User: The target is an HTH LytTR-type domain-containing protein from Prevotellaceae, possibly just one domain: MDKKYILLSNSNTLIKIPIECLVCIMSDGSYSIVSLIDRTTYTFSFNLHSFEIFLESQLGLESQKFIRVGKSLIVNSEYIFSIDIQKQEIVLSDHEMRIKLHQKASKEALKELKSIIEESINKKRIKI

The starting design is a 64-residue minibinder: QSPDLRRMRRRNRNLKRGLEIHIEEGAEKADAYLKKHGYSEAMRKSVVALTPEQAKEEILKLYV

Backbone model:
């Protein structure tokens, strides 16, 4: 079984991250903050658009699971646990629900994300 | 709809078309299509390596 990894570095750190461990990337305007499933974080000085390009260039098709949510967030769609539009909150959790990460996003961005996921589920449903 | 989400959906529609070309016309034509649309070498290699059956499965995974 071939695992896909992303390599990230800054002046002091090199990390090799299996994509299944990468939960989300959040921008604070100046930096991108990468969150892993074990709750560790790593900070990089490039923006989310550059991060999207970086994901595609390293991962090819595997990059598709990473969805841009508004201006400040990229999420791994496999970790979406819940979306609450009124609270402007998305919760990301591992498959065993041992850990939950709460992130903020605009109502509009969350409405759009919810719609995309629902459309994807409908494409895969078997009527019976 | 946000500009970032619109851009992602447009790219995913183009990728879906590239995967359809792979199924219908073969990997070389799909590679050329994706290159024309600015996809990375990693993306093009990912698509070229697929069987037609795998390409059909990838289409179902896309968020469009």
């Amino acid at each position: 079984m071939d695992k896909k990894y992303i390599l990230l570095s800054n002046s002091n750190t090199l990390i090799k991250i299996p994509i299944e461990c990468l939960v989300c990337i959040m921008s604070d305007g100046s930096y991108s903050i990468v969150s892993l499933i074990d709750r560790t974080t790593y900070t990089f000085s490039f923006n989310l658009h550059s991060f999207e390009i970086f994901l595609e260039s390293q991962l090819g098709l595997e990059s598709q699971k990473f969805i841009r949510v508004g201006k400040s967030l990229i999420v791994n769609s496999e970790y979406i646990f819940s979306i609450d539009i009124q609270k402007q909150e998305i919760v990301l959790s591992d498959h065993e629900m041992r850990i939950k990460l709460h992130q903020k996003a605009s109502k509009e961005a969350l409405k759009e994300l919810k719609s995309i996921i629902e459309e994807s589920i409908n494409k895969k449903r078997i009527k019976i | 709809q946000s500009p970032d989400l619109r851009r992602m959906r447009r790219r995913n529609r183009n990728l879906k078309r590239g995967l359809e070309i792979h199924i219908e016309e073969g990997a070389e034509k799909a590679d050329a299509y994706l290159k024309k649309h600015g996809y990375s070498e990693a993306m093009r290699k990912s698509v070229v390596a697929l069987t037609p059956e795998q390409a059909k499965e990838e289409i179902l995974k896309l968020y469009v």

Where does it sit?

Advisor: Every structure and binding effect here is computed, not measured. The binder's first helix lies against target I67, R68, E112 and I116. Its L15, M43, S46, V47, L50 and E58 surround target L61, while S40 and R11 engage target E56. Below, residues belong to the binder unless marked as the target's, and the parent is the best design so far.

User: What do R7N, L60E and L62T do?

Advisor: They are predicted to be harmful. N7 removes a positive charge near target R68, but T62 only grazes target Q64, and Y63 loses its hydrogen bond to target S77. The starting design remains the parent.

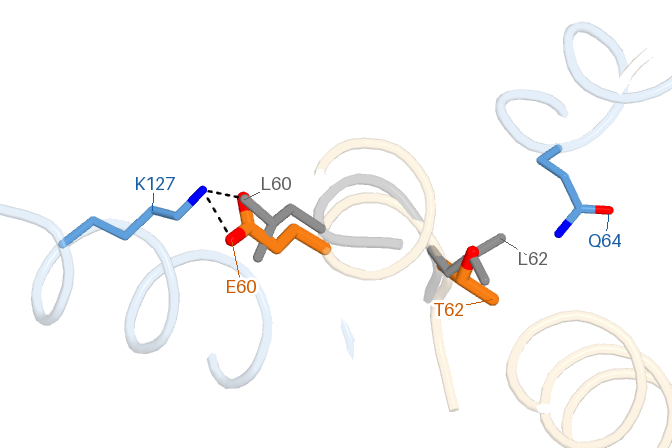
L60E and L62T near target Q64 and K127, with old side chains gray, new ones orange and target residues blue. These views use one predicted model apiece and draw its polar contacts as dashes; the text goes by what most predictions agree on, which may be fewer bonds.

User: And R9K, V47A and L50Q?

Advisor: Predicted affinity is lower. K9 keeps the salt bridge to target E119 but leaves target I116, and the smaller A47 hardly reaches target L61. Reduced nonpolar contact may be the cost.

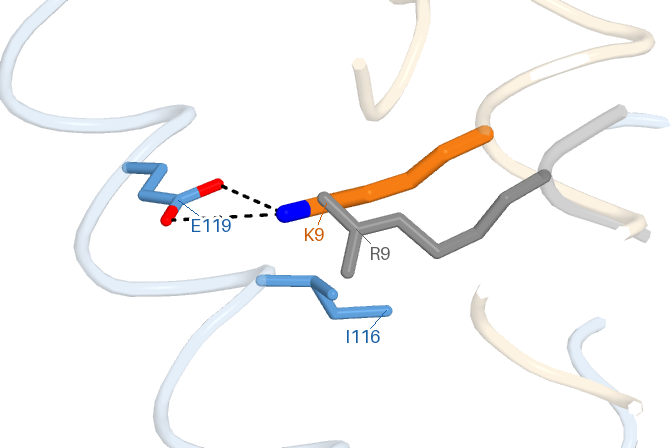
R9K beside target I116 and E119.

User: What about S46M with V47E?

Advisor: This candidate is predicted to be very damaging, with no reliable placement on the target. Methionine cannot make serine's hydrogen bond to the target L61 backbone, and glutamate probably suits that leucine's nonpolar side chain poorly.

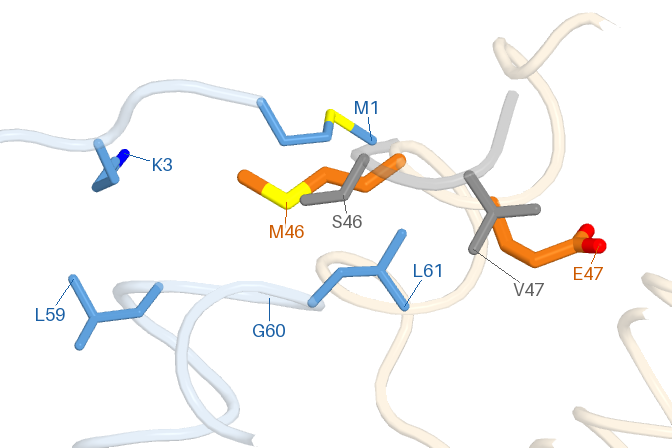
S46M and V47E near target L59, G60 and L61.

User: R11P, V47Y and L62I?

Advisor: Predicted affinity is far lower, and the binding mode is uncertain. Proline removes the salt bridge to target E56 and may disrupt the first helix, while tyrosine may crowd target L61.

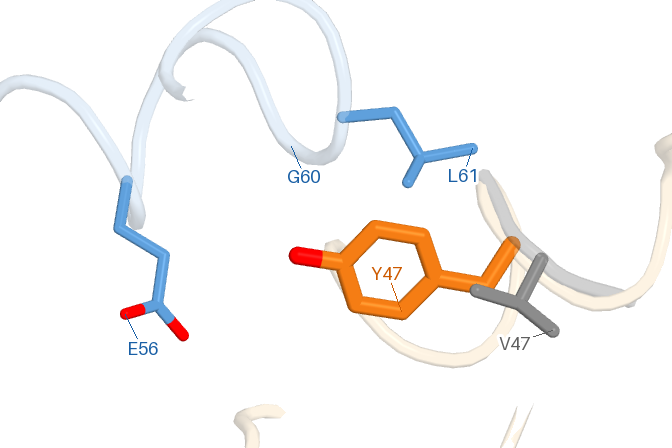
V47Y overlaid on the parent's pose, near target E56, G60 and L61.

User: How do Q1A, R9V and M43F fare?

Advisor: The modelled interface deteriorates. F43 keeps methionine's contacts and adds target Q64, but V9 cannot form the salt bridge to target E119, and S40 loses some hydrogen bonding to target E56.

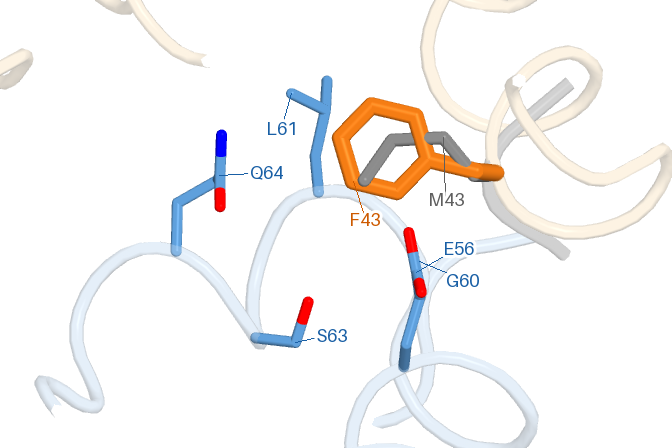
M43F among target E56, G60, L61 and Q64.

User: Y39K, S40Y and L62Y?

Advisor: These are predicted to be very harmful, leaving no dependable complex. The small loop residue S40 hydrogen-bonds closely with target E56, an arrangement tyrosine probably cannot copy, though the other substitutions may contribute.

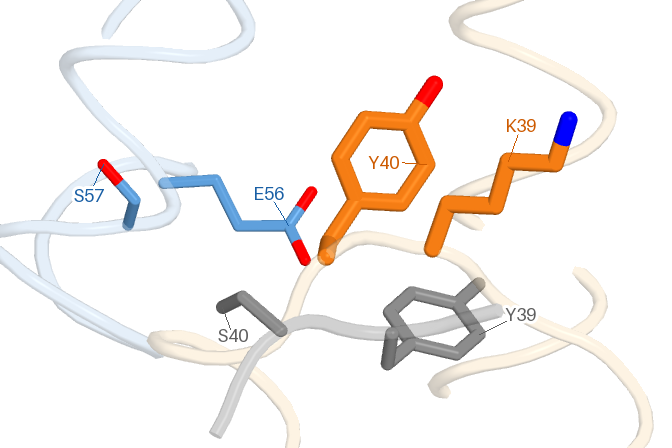
S40Y and Y39K overlaid on the parent's pose, near target E56 and S57.

User: What happens with L15Y, V47A and L62M?

Advisor: Predicted affinity is much lower, and the binder's position is unresolved. The original side chains meet target L61, Q64 or both, so reshaping them together plausibly spoils that fit.

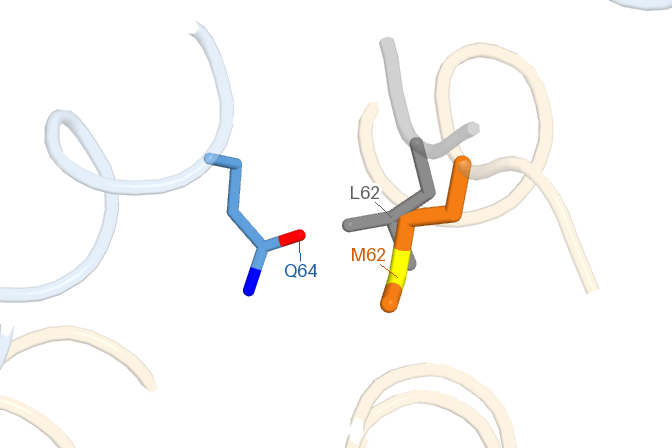
L62M beside target Q64.

User: L5I with L62F?

Advisor: The pair is predicted to be damaging. Both positions keep their partners, and N12 gains a hydrogen bond to target Q64. However, bonds from S40 to the target E56 backbone and from Y63 to target S77 disappear, suggesting an indirect cost.

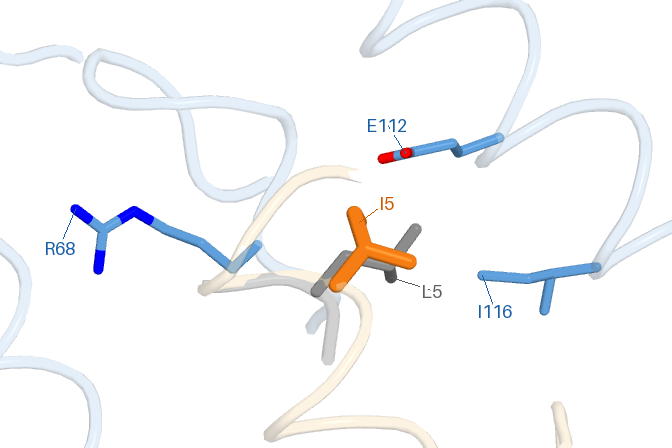
L5I near target R68, E112 and I116.

User: D4G and E58L?

Advisor: The modelled interface deteriorates sharply. G4 nearly loses target R68, L58 still meets target L61, and Y63 loses its bond to target S77. The contacts hardly explain so large a drop; glycine may also destabilize the helix.

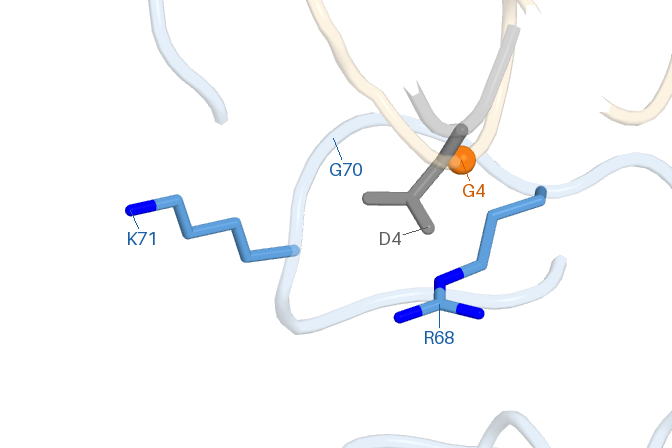
D4G near target R68, G70 and K71.

User: What about Q1M and A42E?

Advisor: Predicted affinity is higher. Where alanine met only target S57, E42 also reaches target L59 and G60 and forms a salt bridge with target K4. M1 rests more fully against target E112. Either substitution could be responsible, and both enter the new parent.

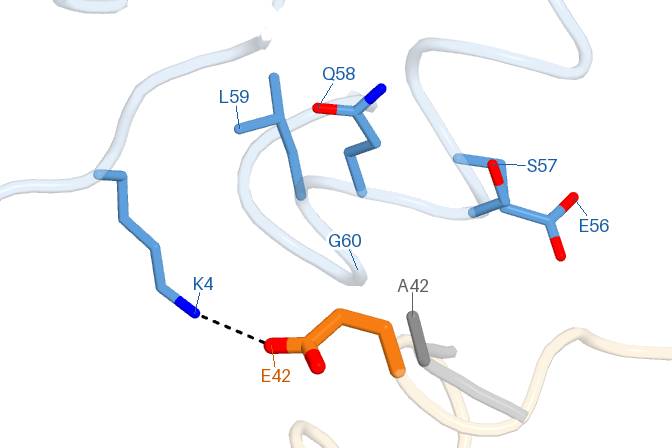
A42E near target K4, S57, L59 and G60.

User: R7E, N12S and E58D?

Advisor: This candidate is predicted to be harmful. Reversing the charge at position 7 yields no steady pairing with target R68. The shorter D58 scarcely reaches target L61, and S40 loses a hydrogen bond to target E56.

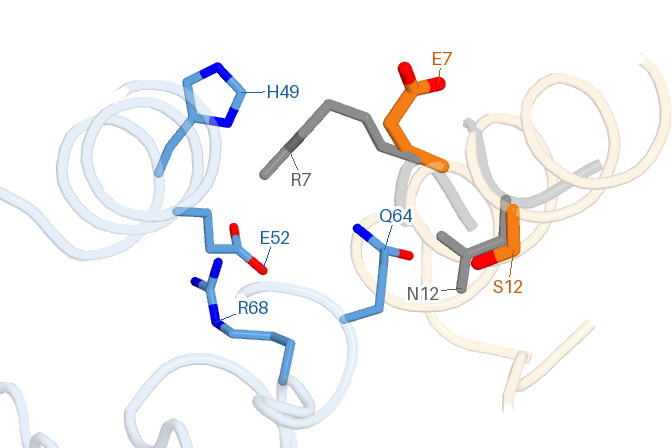
R7E and N12S near target E52, Q64 and R68.

User: D4Y, Y39F and K61S?

Advisor: The modelled interface improves. Y4 gives up aspartate's salt bridge to target R68 but spreads across target R68, G70 and K71, suggesting that a broad ring suits this surface. F39 and S61 remain peripheral, while the L62 backbone gains a hydrogen bond to target K123. All three substitutions carry forward.

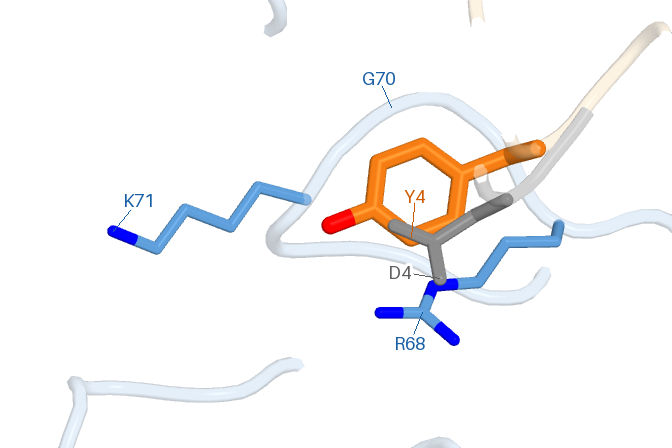
D4Y beside target R68, G70 and K71.

User: How about R9Q, R11D and L60N?

Advisor: They are predicted to be highly damaging. The salt bridges to target E119 and E56 vanish, and the binder sits differently, with Q9 now at target F54 and S57. The arginines may help orient the first helix.

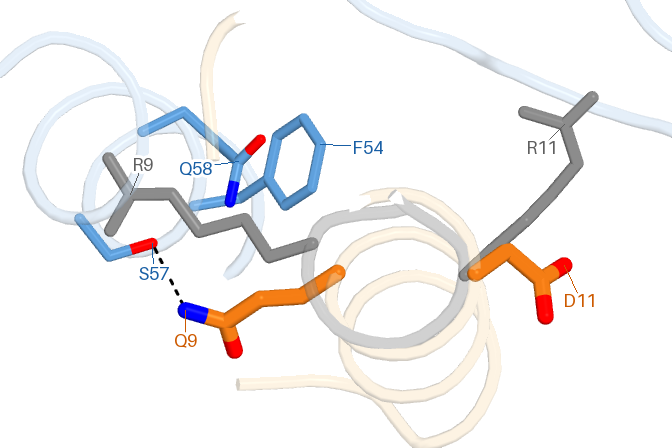
R9Q and R11D near target F54, S57 and Q58, with the parent overlaid on the new pose.

User: Y4K, L5F and S46Y?

Advisor: Predicted affinity is far lower, with no trustworthy arrangement to inspect. Lysine may repel target R68 and K71, and the new rings may crowd the places where L5 met target I116 and S46 bonded to the target L61 backbone.

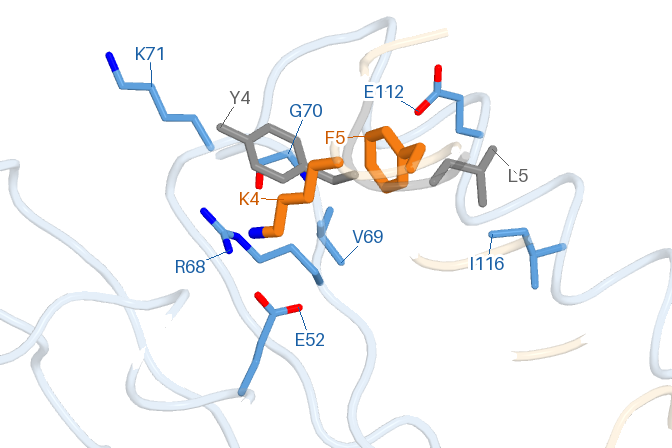
Y4K and L5F overlaid on the parent's pose, near target R68, K71, E112 and I116.

User: M8F, K16R and L60A?

Advisor: Together they are predicted to be advantageous. F8 spans target I67 and I116, whereas the parent's methionine met only the latter, and L5 gains target A109 and L113. This hydrophobic packing may outweigh R16 approaching the like-charged target K123 and A60 withdrawing from target K127. This candidate becomes the parent.

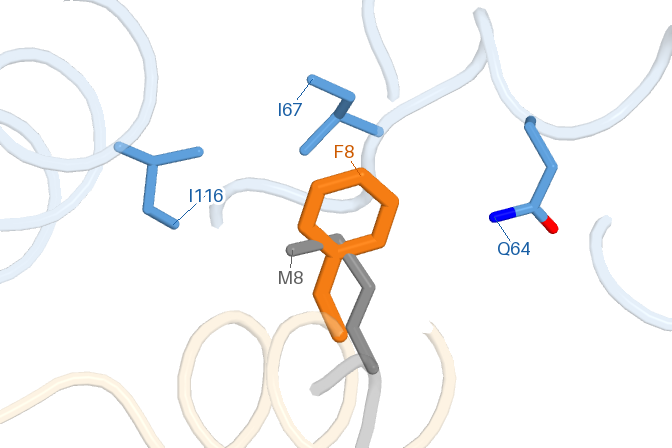
M8F among target Q64, I67 and I116.

User: Y4F, F39E and S46I?

Advisor: The modelled interface deteriorates greatly. F4 keeps tyrosine's contacts, so the cause may lie elsewhere: I46 loses the hydrogen bond to the target L61 backbone, E39 makes no steady contact, and S40 loses hydrogen bonds to target E56.

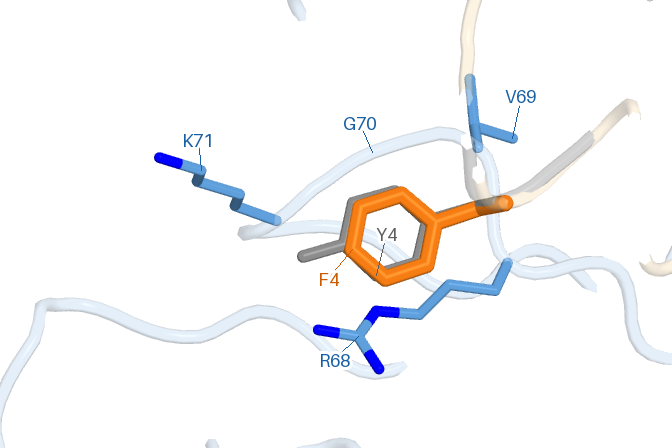
Y4F beside target R68, V69, G70 and K71.

User: What do S2D, L15F and F39V do?

Advisor: They are predicted to be very harmful. D2 loses serine's hydrogen bond to the target V69 backbone, and F15 keeps target Q64 but leaves target L61. Next to V39, S40 loses part of its hold on target E56.

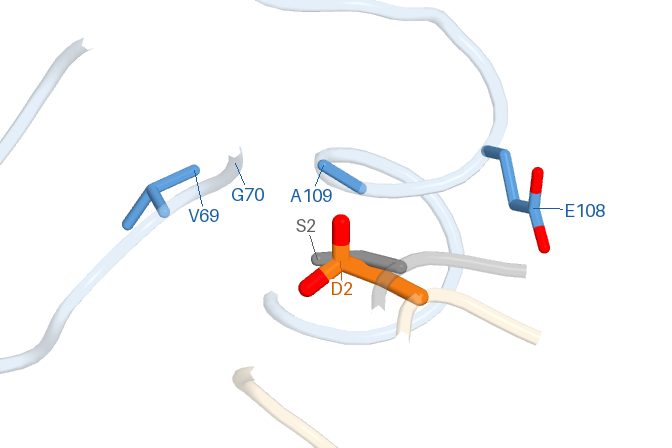
S2D near target V69, E108 and A109.

User: L5F, R11K and L15W?

Advisor: Predicted affinity is much lower, and no convincing complex emerges. Lysine preserves the charge that paired with target E56, though with less reach. The rings may be too bulky for the leucine sites against target I116 and L61.

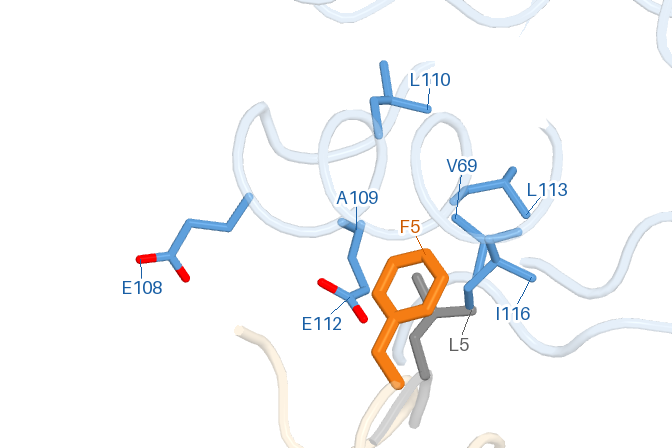
L5F overlaid on the parent's pose, near target A109, E112, L113 and I116.

User: L5W with R11H?

Advisor: The modelled interface deteriorates severely. Despite its size, W5 loses target A109 and L113, while the shorter, mostly neutral H11 loses the salt bridge to target E56. Their effects cannot be separated.

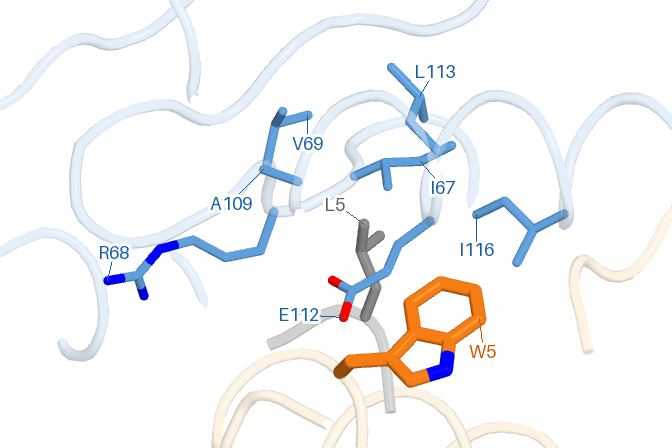
L5W near target A109, E112, L113 and I116.

User: Which design is best overall?

Advisor: The one combining Q1M, D4Y, M8F, K16R, Y39F, A42E, L60A and K61S. Its interface is confidently modelled and predicted to be far better than the starting one: MSPYLRRFRRRNRNLRRGLEIHIEEGAEKADAYLKKHGFSEEMRKSVVALTPEQAKEEIASLYV

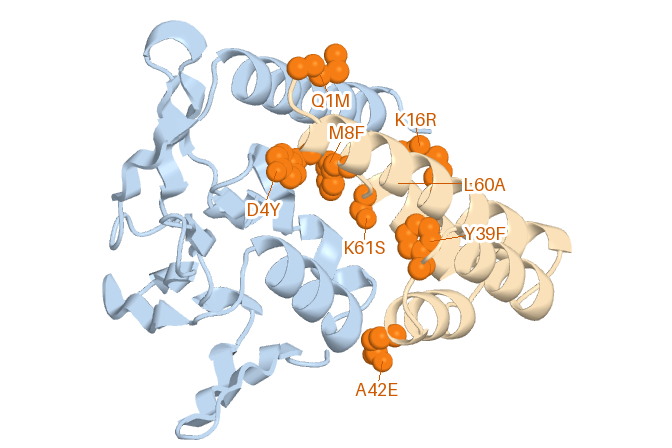
The final complex, with the target pale blue, the binder pale orange and side chains changed from the start as orange spheres.

User: What does this target want from a binder?

Advisor: Substitutions came in groups, so individual preferences are inferences. On the first helix, the predictions favor an aromatic ring at position 4 across target R68, G70 and K71, leucine at 5 against the target helix carrying A109 and I116, and phenylalanine at 8 between target I67 and I116. They also favor long, complementary charged side chains: R9 for target E112 and E119, R11 for target E56, and E42 for target K4.

Around target L61, they favor keeping the nonpolar L15, M43, V47 and L50, along with the reach of E58. Small serines at 40 and 46 supply hydrogen bonds to target E56 and the target L61 backbone, and Y63 bonds to target S77.

The predictions argue against enlarging those serines, putting rings at 5 or 15, replacing R9, R11 or V47, or introducing glycine or proline into the first helix.